Substitutions in a minibinder against the SpoU-type tRNA/rRNA methyltransferase domain-containing protein of Candidatus Moranbacteria

Target sequence: MGSKRSVVLVAHDIRSAHNVGAFFRTANGAGVEKIYLSGYTPTPSAKKHFLSPAEKALRKTALGAEESVPWEKHEAVLPLLAELKARGYMLVALEQSEGSVDYRTALPAEKIALLVGNEVEGVPQEALRTCDMILEIPMRGNKNSLNVSVAAGIALYQITGTIGDDENKHEK

Starting binder: MKVNRTYEFDVKENRELLEKYAGANDKVLFRVVGYYVRKATGLPSLFVSVEIKDGKVYVTLEFEVD

Predicted structure:
């Protein structure tokens, strides 16, 4: 891929604050421009004291990336996806489902919104039906799926082209 | 209300797209062509089918209309 791509992450109904923190750290590394946290997904806190267990877990795994990667909270995923479509994003879900294709498939768009869902239920059917593409990561062993933060990391680095992009730099 | 509409995607008129995805399986072609049709029409859609016939691609999309 020769052109820089604009990539955002939509994380819908993620249960684990550890996974959300990992999303921020991965997004920082891969050059993801923004994270949309929708539904019941835990969000970063600016508090210095009296953090909930979820707030502590998120902060611990994000290691400050939640301060460098822009993010927004949204109550409902469908209005958010409609807004992203209106702004010119290709909607791409990461899910093991009927109609999915290999995550290494070249995407034709310069603006990508990657959608990941609940650790148990996955991406809701109604949201999947709004997506232009559904990517899956092939499973060669006897497990059916990966942890959502691991799957997102694999997909985001592939989609952003970070692995093959000499202009990317590490940040700590 | 849901309606189906079939688009004819002429291979000759879309050579650049088809060359980019040459060798792609039908699932991939279905998604890519559907995406370009969504961009061109501006309508919300669900993908129903893709058929390749006589050097042309036919994409059927499901639309929600009021």
């Amino acid at each position: 891929m020769g052109s820089k791509r604009s990539v955002v992450l939509v994380a819908h109904d993620i249960r684990s604050a550890h996974n959300v923190g990992a999303f921020f750290r991965t997004a920082n590394g891969a050059g993801v421009e923004k994270i949309y946290l929708s539904g019941y997904t835990p969000t970063p806190s600016a508090k210095k004291h009296f953090l909930s267990p979820a707030e502590k877990a998120l902060r611990k795994t994000a290691l400050g990336a939640e301060e460098s990667v822009p993010w927004e909270k949204h109550e409902a995923v469908l209005p958010l996806l409609a807004e992203l479509k209106a702004r010119g994003y290709m909607l791409v879900a990461l899910e093991q489902s009927e109609g999915s294709v290999d995550y290494r498939t070249a995407l034709p768009a310069e603006k990508i919104a990657l959608l990941v869902g609940n650790e148990v239920e996955g991406v809701p059917q109604e949201a999947l039906r709004t997506c232009d593409m559904i990517l899956e990561i092939p499973m060669r062993g006897n497990k059916n799926s990966l942890n959502v933060s691991v799957a997102a990391g694999i997909a985001l680095y592939q989609i952003t082209g970070t692995i093959g992009d000499d202009e990317n730099k590490h940040e700590k | 209300m849901k309606v189906n509409r079939t688009y004819e995607f002429d291979v000759k008129e879309n050579r650049e797209l088809l060359e980019k995805y040459a060798g792609a399986n039908d699932k991939v072609l279905f998604r890519v062509v559907g995406y370009y049709v969504r961009k061109a029409t501006g309508l919300p859609s669900l993908f129903v089918s893709v058929e390749i016939k006589d050097g042309k691609v036919y994409v059927t999309l499901e639309f929600e209309v009021d």

All structures and outcomes are computed rather than measured, with each design scored at its predicted binding interface.

1. Y35F and R38F alter the binder's second helix. Y35 lies against target M90, P108, A109 and D132, while R38 forms a salt bridge with target D132, hydrogen-bonds to the Y89 backbone and touches K85. The modelled interface deteriorates, and the starting binder remains the baseline. The variant cannot be placed reliably. Loss of the arginine's polar bonds is a plausible cause, but the missing tyrosine hydroxyl may also matter.

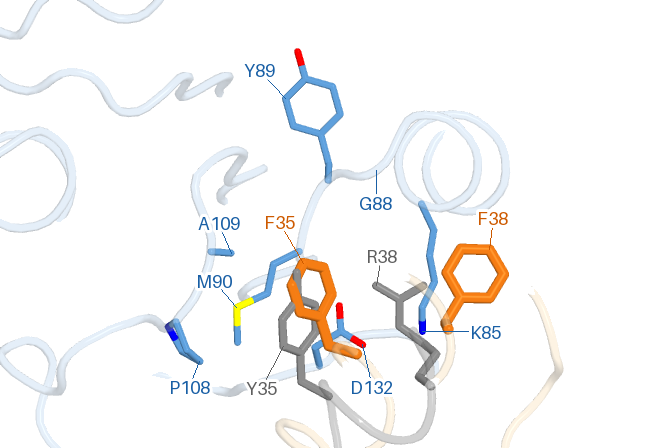
Y35F and R38F near target K85, M90, P108 and D132, with old side chains in gray, new ones in orange and target residues in blue. Dashes in these pictures mark polar contacts in a single prediction; the text goes by what most predictions agree on, which may be fewer bonds.

2. A40S, in the second helix, and F47Y, in the second strand, replace residues without stable target contacts. The modelled interface improves greatly, and both substitutions enter the baseline. Y47 now rests against target R129, whereas S40 still makes no consistent contact. This points toward the tyrosine, although its effect is not isolated.

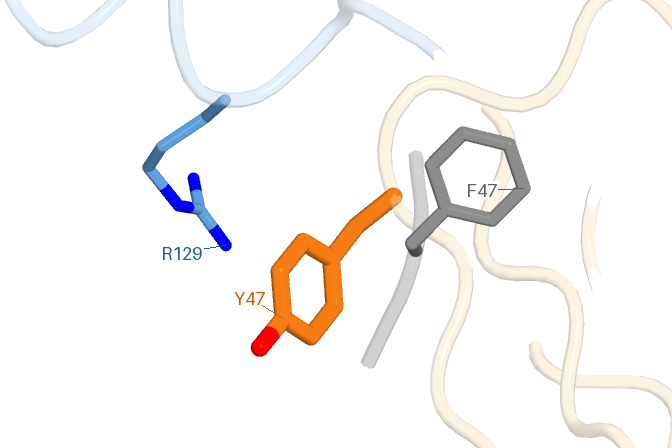
F47Y beside target R129, with the old binder superimposed on the new pose.

3. Y47F removes the hydroxyl from the ring lying against target R129, and E62D shortens a third-strand residue that grazes the same arginine. The design is far inferior by the score and is discarded. No dependable pose emerges. The result fits a role for the hydroxyl, though the shorter acid may contribute.

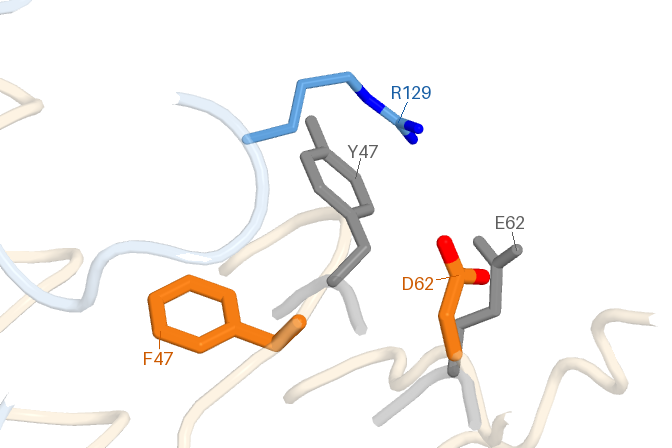
Y47F and E62D near target R129, with the variant superimposed on the baseline pose.

4. R31F replaces a second-helix arginine that contacts target M133 and I134 and hydrogen-bonds to the C131 backbone. It is predicted to be strongly deleterious, and the baseline stands. F31 touches target V101, D132 and M133, while binder R38 loses its bond to target Y89. In this setting, the new packing apparently fails to repay the lost hydrogen bonds.

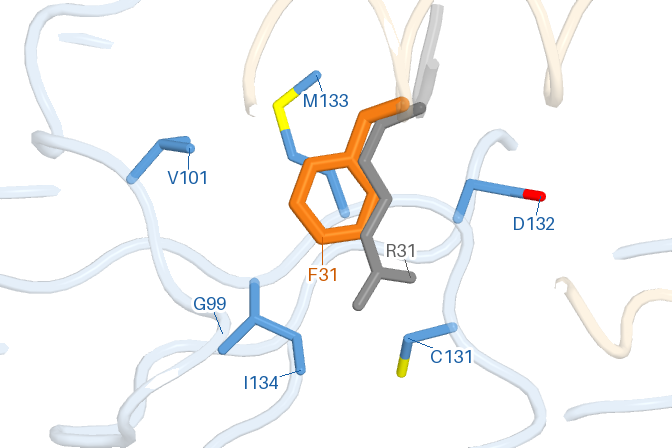
R31F among target V101, C131, D132, M133 and I134.

5. Y21N changes a loop tyrosine that lies against target A106 and P108 and bonds to the A106 backbone. The modelled interface deteriorates sharply, so Y21 stays. The variant's placement is uncertain, but asparagine is probably too small and polar to replace a ring against the proline.

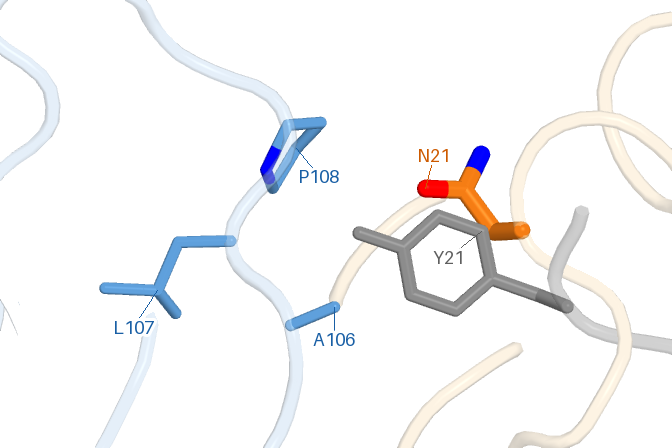
Y21N beside target A106, L107 and P108.

6. V28L and R31V both fall in the second helix, where V28 touches target V101 and T105, and R31 meets target C131, M133 and I134. The pair is far inferior by the score and is dropped. With no reliable pose, the cause is unclear: leucine may crowd its site, or valine may lack the reach needed at position 31.

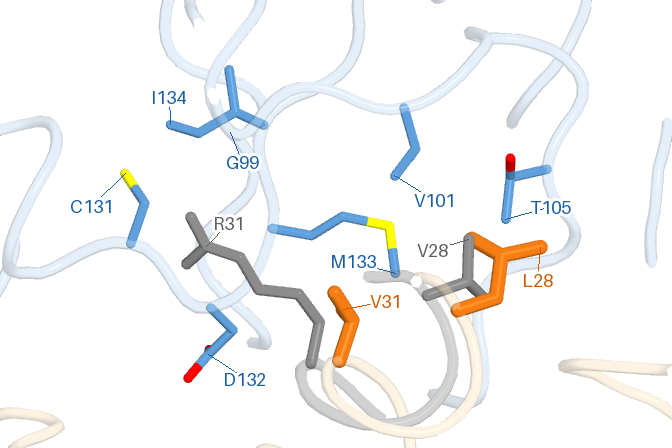
V28L and R31V near target V101, T105, M133 and I134.

7. V28N puts an amide in place of the valine contacting target V101 and T105. The substitution is predicted to be strongly deleterious and is not kept. The binder has no well-defined placement, possibly because burying a polar group against target V101 costs hydrogen bonds to water without replacing them.

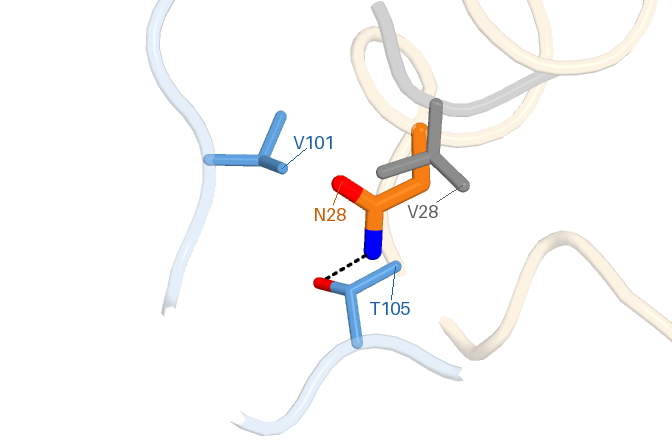
V28N beside target V101 and T105.

8. R38E reverses the charge of the residue paired with target D132, and E62Y replaces the glutamate at the edge of target R129. The modelled interface deteriorates greatly, leaving the baseline unchanged. No trustworthy pose is obtained. Repulsion between E38 and target D132 is plausible, but cannot be separated from the effect of E62Y.

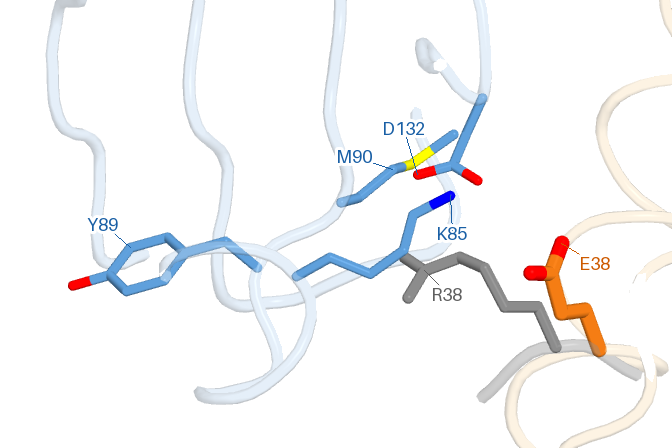
R38E near target K85, Y89, M90 and D132.

9. V50R lengthens a second-strand residue that has no persistent target contact. The design is superior by the score and becomes the baseline. R50 hydrogen-bonds to the target D132 backbone, and binder Y47 gains a backbone-to-backbone bond with target R129 and contact with C131. Binder R38 switches its backbone partner from target Y89 to T130, while binder K27 and S45 lose contact with target V101 and K85, respectively. The long hydrogen-bond donor probably helps seat the strand along target residues 129–132.

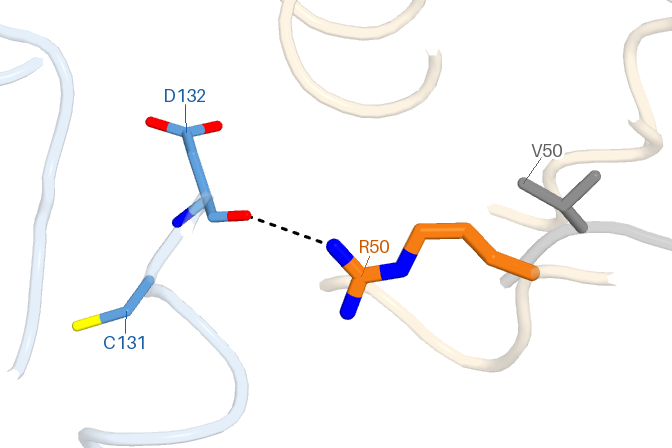
V50R beside target C131 and D132.

10. E19K changes a loop residue without stable target contacts, and R31F replaces the arginine that now bonds to the target G99 backbone and touches M133 and I134. The modelled interface improves, and both are carried forward. F31 lies against target G99, V101, M133 and I134, while K19 remains unengaged. Binder K27 regains target V101 and bonds to the E98 backbone. The contrast with design 4 suggests that the ring suits this largely nonpolar patch once R50 secures the nearby target backbone, although E19K may contribute.

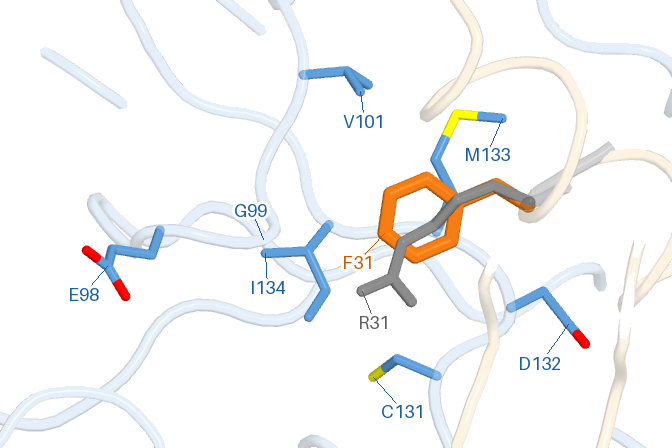
R31F among target G99, V101, M133 and I134.

11. Y21V and Y35R remove two rings that touch target P108. Y21 also contacts target A106 and L107, and Y35 meets target M90 and D132. Predicted to be strongly deleterious, the pair is discarded. V21 retains only P108, while R35 forms a salt bridge with D132 but leaves the proline. Binder V28 and F31 also lose some packing. The added charge pair apparently cannot compensate for the reduced nonpolar contact.

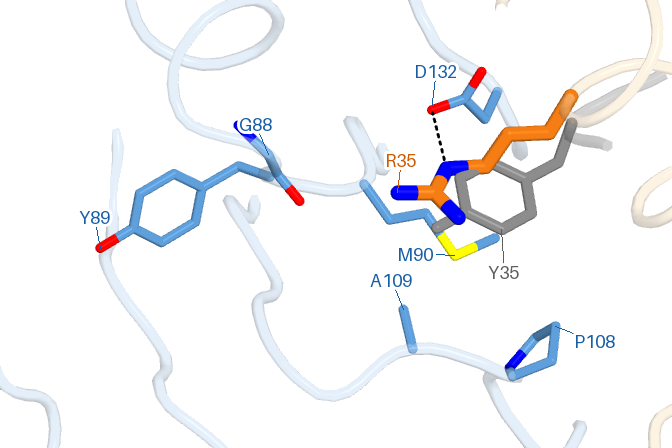
Y35R near target M90, P108 and D132.

12. Y21H alters the ring lying along target A106 to P108, and K27R replaces the second-helix lysine contacting target E98 and V101. The combination is predicted to be neutral, and the baseline is retained. H21 touches target A106 and P108 and bonds to the A106 backbone, while R27 touches target G99 and bonds to the S100 backbone. Each seems to preserve the role of its predecessor, though opposing effects could cancel.

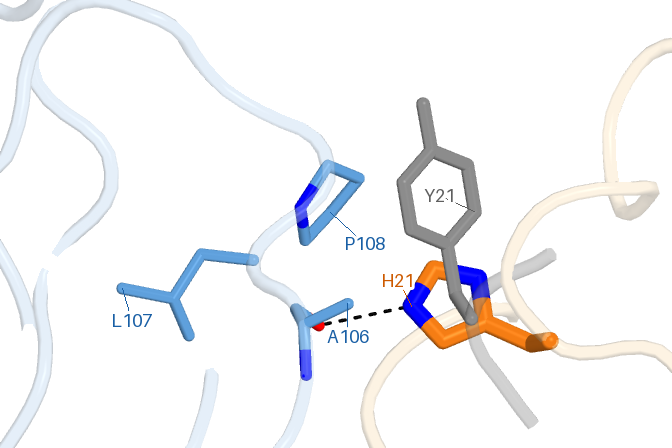
Y21H beside target A106, L107 and P108.

13. R5K exchanges basic residues at a first-strand position with no consistent target contact. It is predicted to be beneficial and joins the baseline. K5 does not engage the target either. Elsewhere, binder Y21 and Y47 trade some packing for hydrogen bonds to target A106 and R129, respectively, and binder Y35 regains target A109. The contacts do not explain how the substitution causes these shifts.

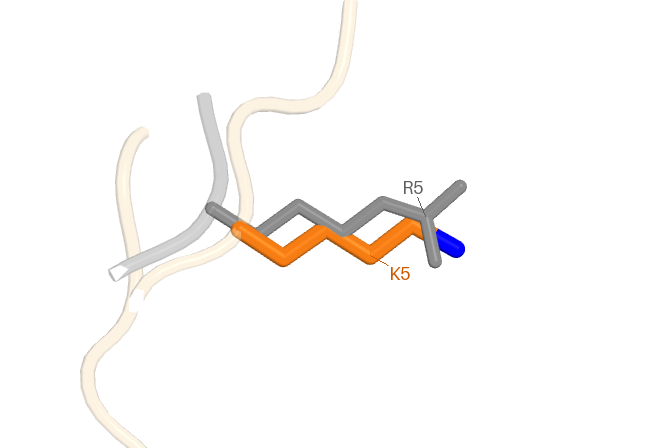
R5K, with no target residue close enough to be drawn.

14. F31R restores arginine where the ring contacts target G99, V101, M133 and I134. The design is inferior by the score, so F31 stays. R31 keeps M133 and I134 and bonds to the G99 backbone, but neither it nor binder K27 now touches target V101. This single reversal supports phenylalanine in the present background, probably for its fuller coverage of the nonpolar patch.

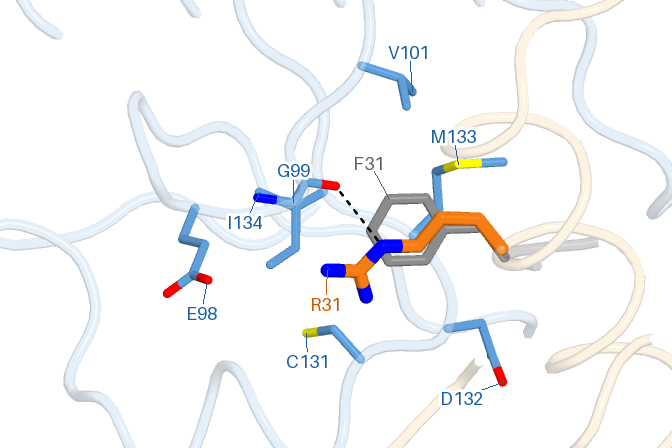
F31R among target G99, V101, M133 and I134.

15. T6N changes a first-strand residue lacking stable target contacts, and K20I replaces a loop lysine that only brushes target A106 and L107. The modelled interface deteriorates markedly, and neither is kept. N6 remains unengaged and I20 grazes A106, while binder R38 and Y47 lose hydrogen bonds to target T130 and R129, respectively. Contacts at the substituted sites do not explain so large an effect.

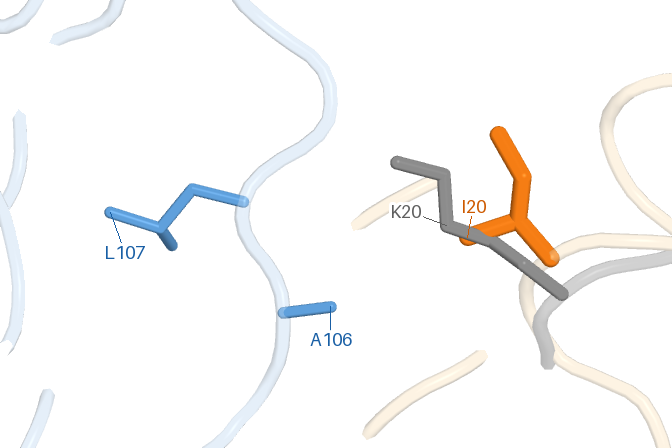
K20I near target A106 and L107.

16. Y35R and Y36M replace adjacent second-helix tyrosines. Both touch target P108, and Y35 also meets target M90, A109 and D132. The design is far inferior by the score and is set aside. R35 keeps M90, pairs with D132 and bonds to the P108 backbone, but no longer packs against P108 or A109, and M36 makes no stable contact. As in design 11, polar bonds seem a poor exchange for rings around the proline, though neither design isolates Y35R.

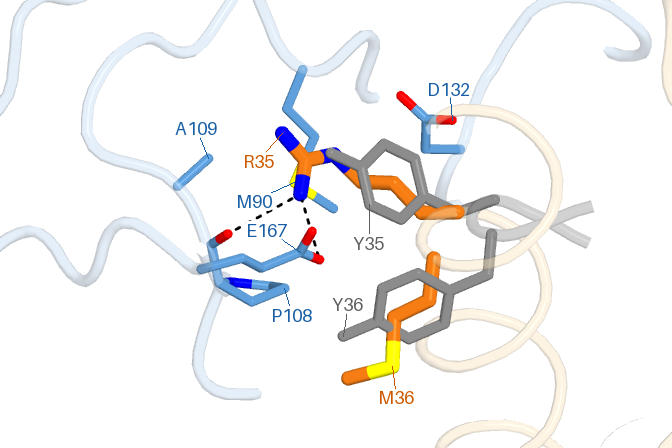
Y35R and Y36M near target M90, P108, A109 and D132.

Design 13 is the best overall, carrying R5K, E19K, R31F, A40S, F47Y and V50R. It is far superior to the starting binder by the score, and its interface is predicted with confidence.

Final binder: MKVNKTYEFDVKENRELLKKYAGANDKVLFFVVGYYVRKSTGLPSLYVSREIKDGKVYVTLEFEVD

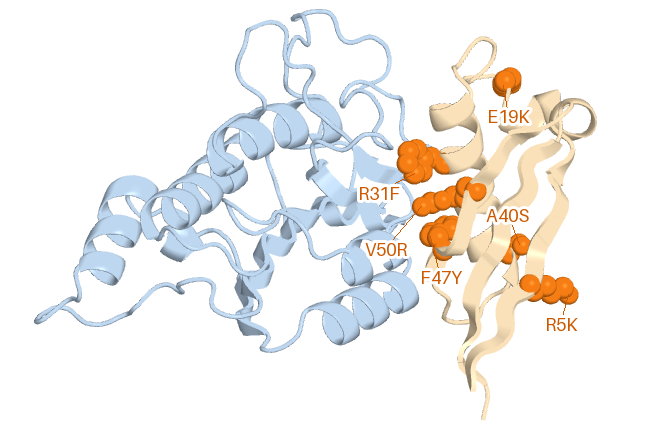
The final complex, with the target in pale blue, the binder in pale orange and side chains that differ from the start as orange spheres.

The predictions favor aromatic rings at binder positions 21, 35 and 36 around target P108, with histidine apparently tolerated at 21 alongside K27R. Near target V101, they favor a small nonpolar valine at 28 and a long basic residue at 27. Phenylalanine at 31 extends this packing to target M133 and I134, but is preferred only in the later background containing R50 and K19.

Along target residues 129–132, the predictions favor hydrogen bonding and complementary charge. Binder Y47 pairs with the target R129 backbone and bonds to D132, binder R50 reaches the C131 and D132 backbones, and binder R38 and E62 form salt bridges with target D132 and R129, respectively. They disfavor asparagine at 21 or 28 and, on the evidence of paired substitutions, trading the rings around the proline for nonaromatic side chains, removing the positive charge at 38 or losing the hydroxyl at 47.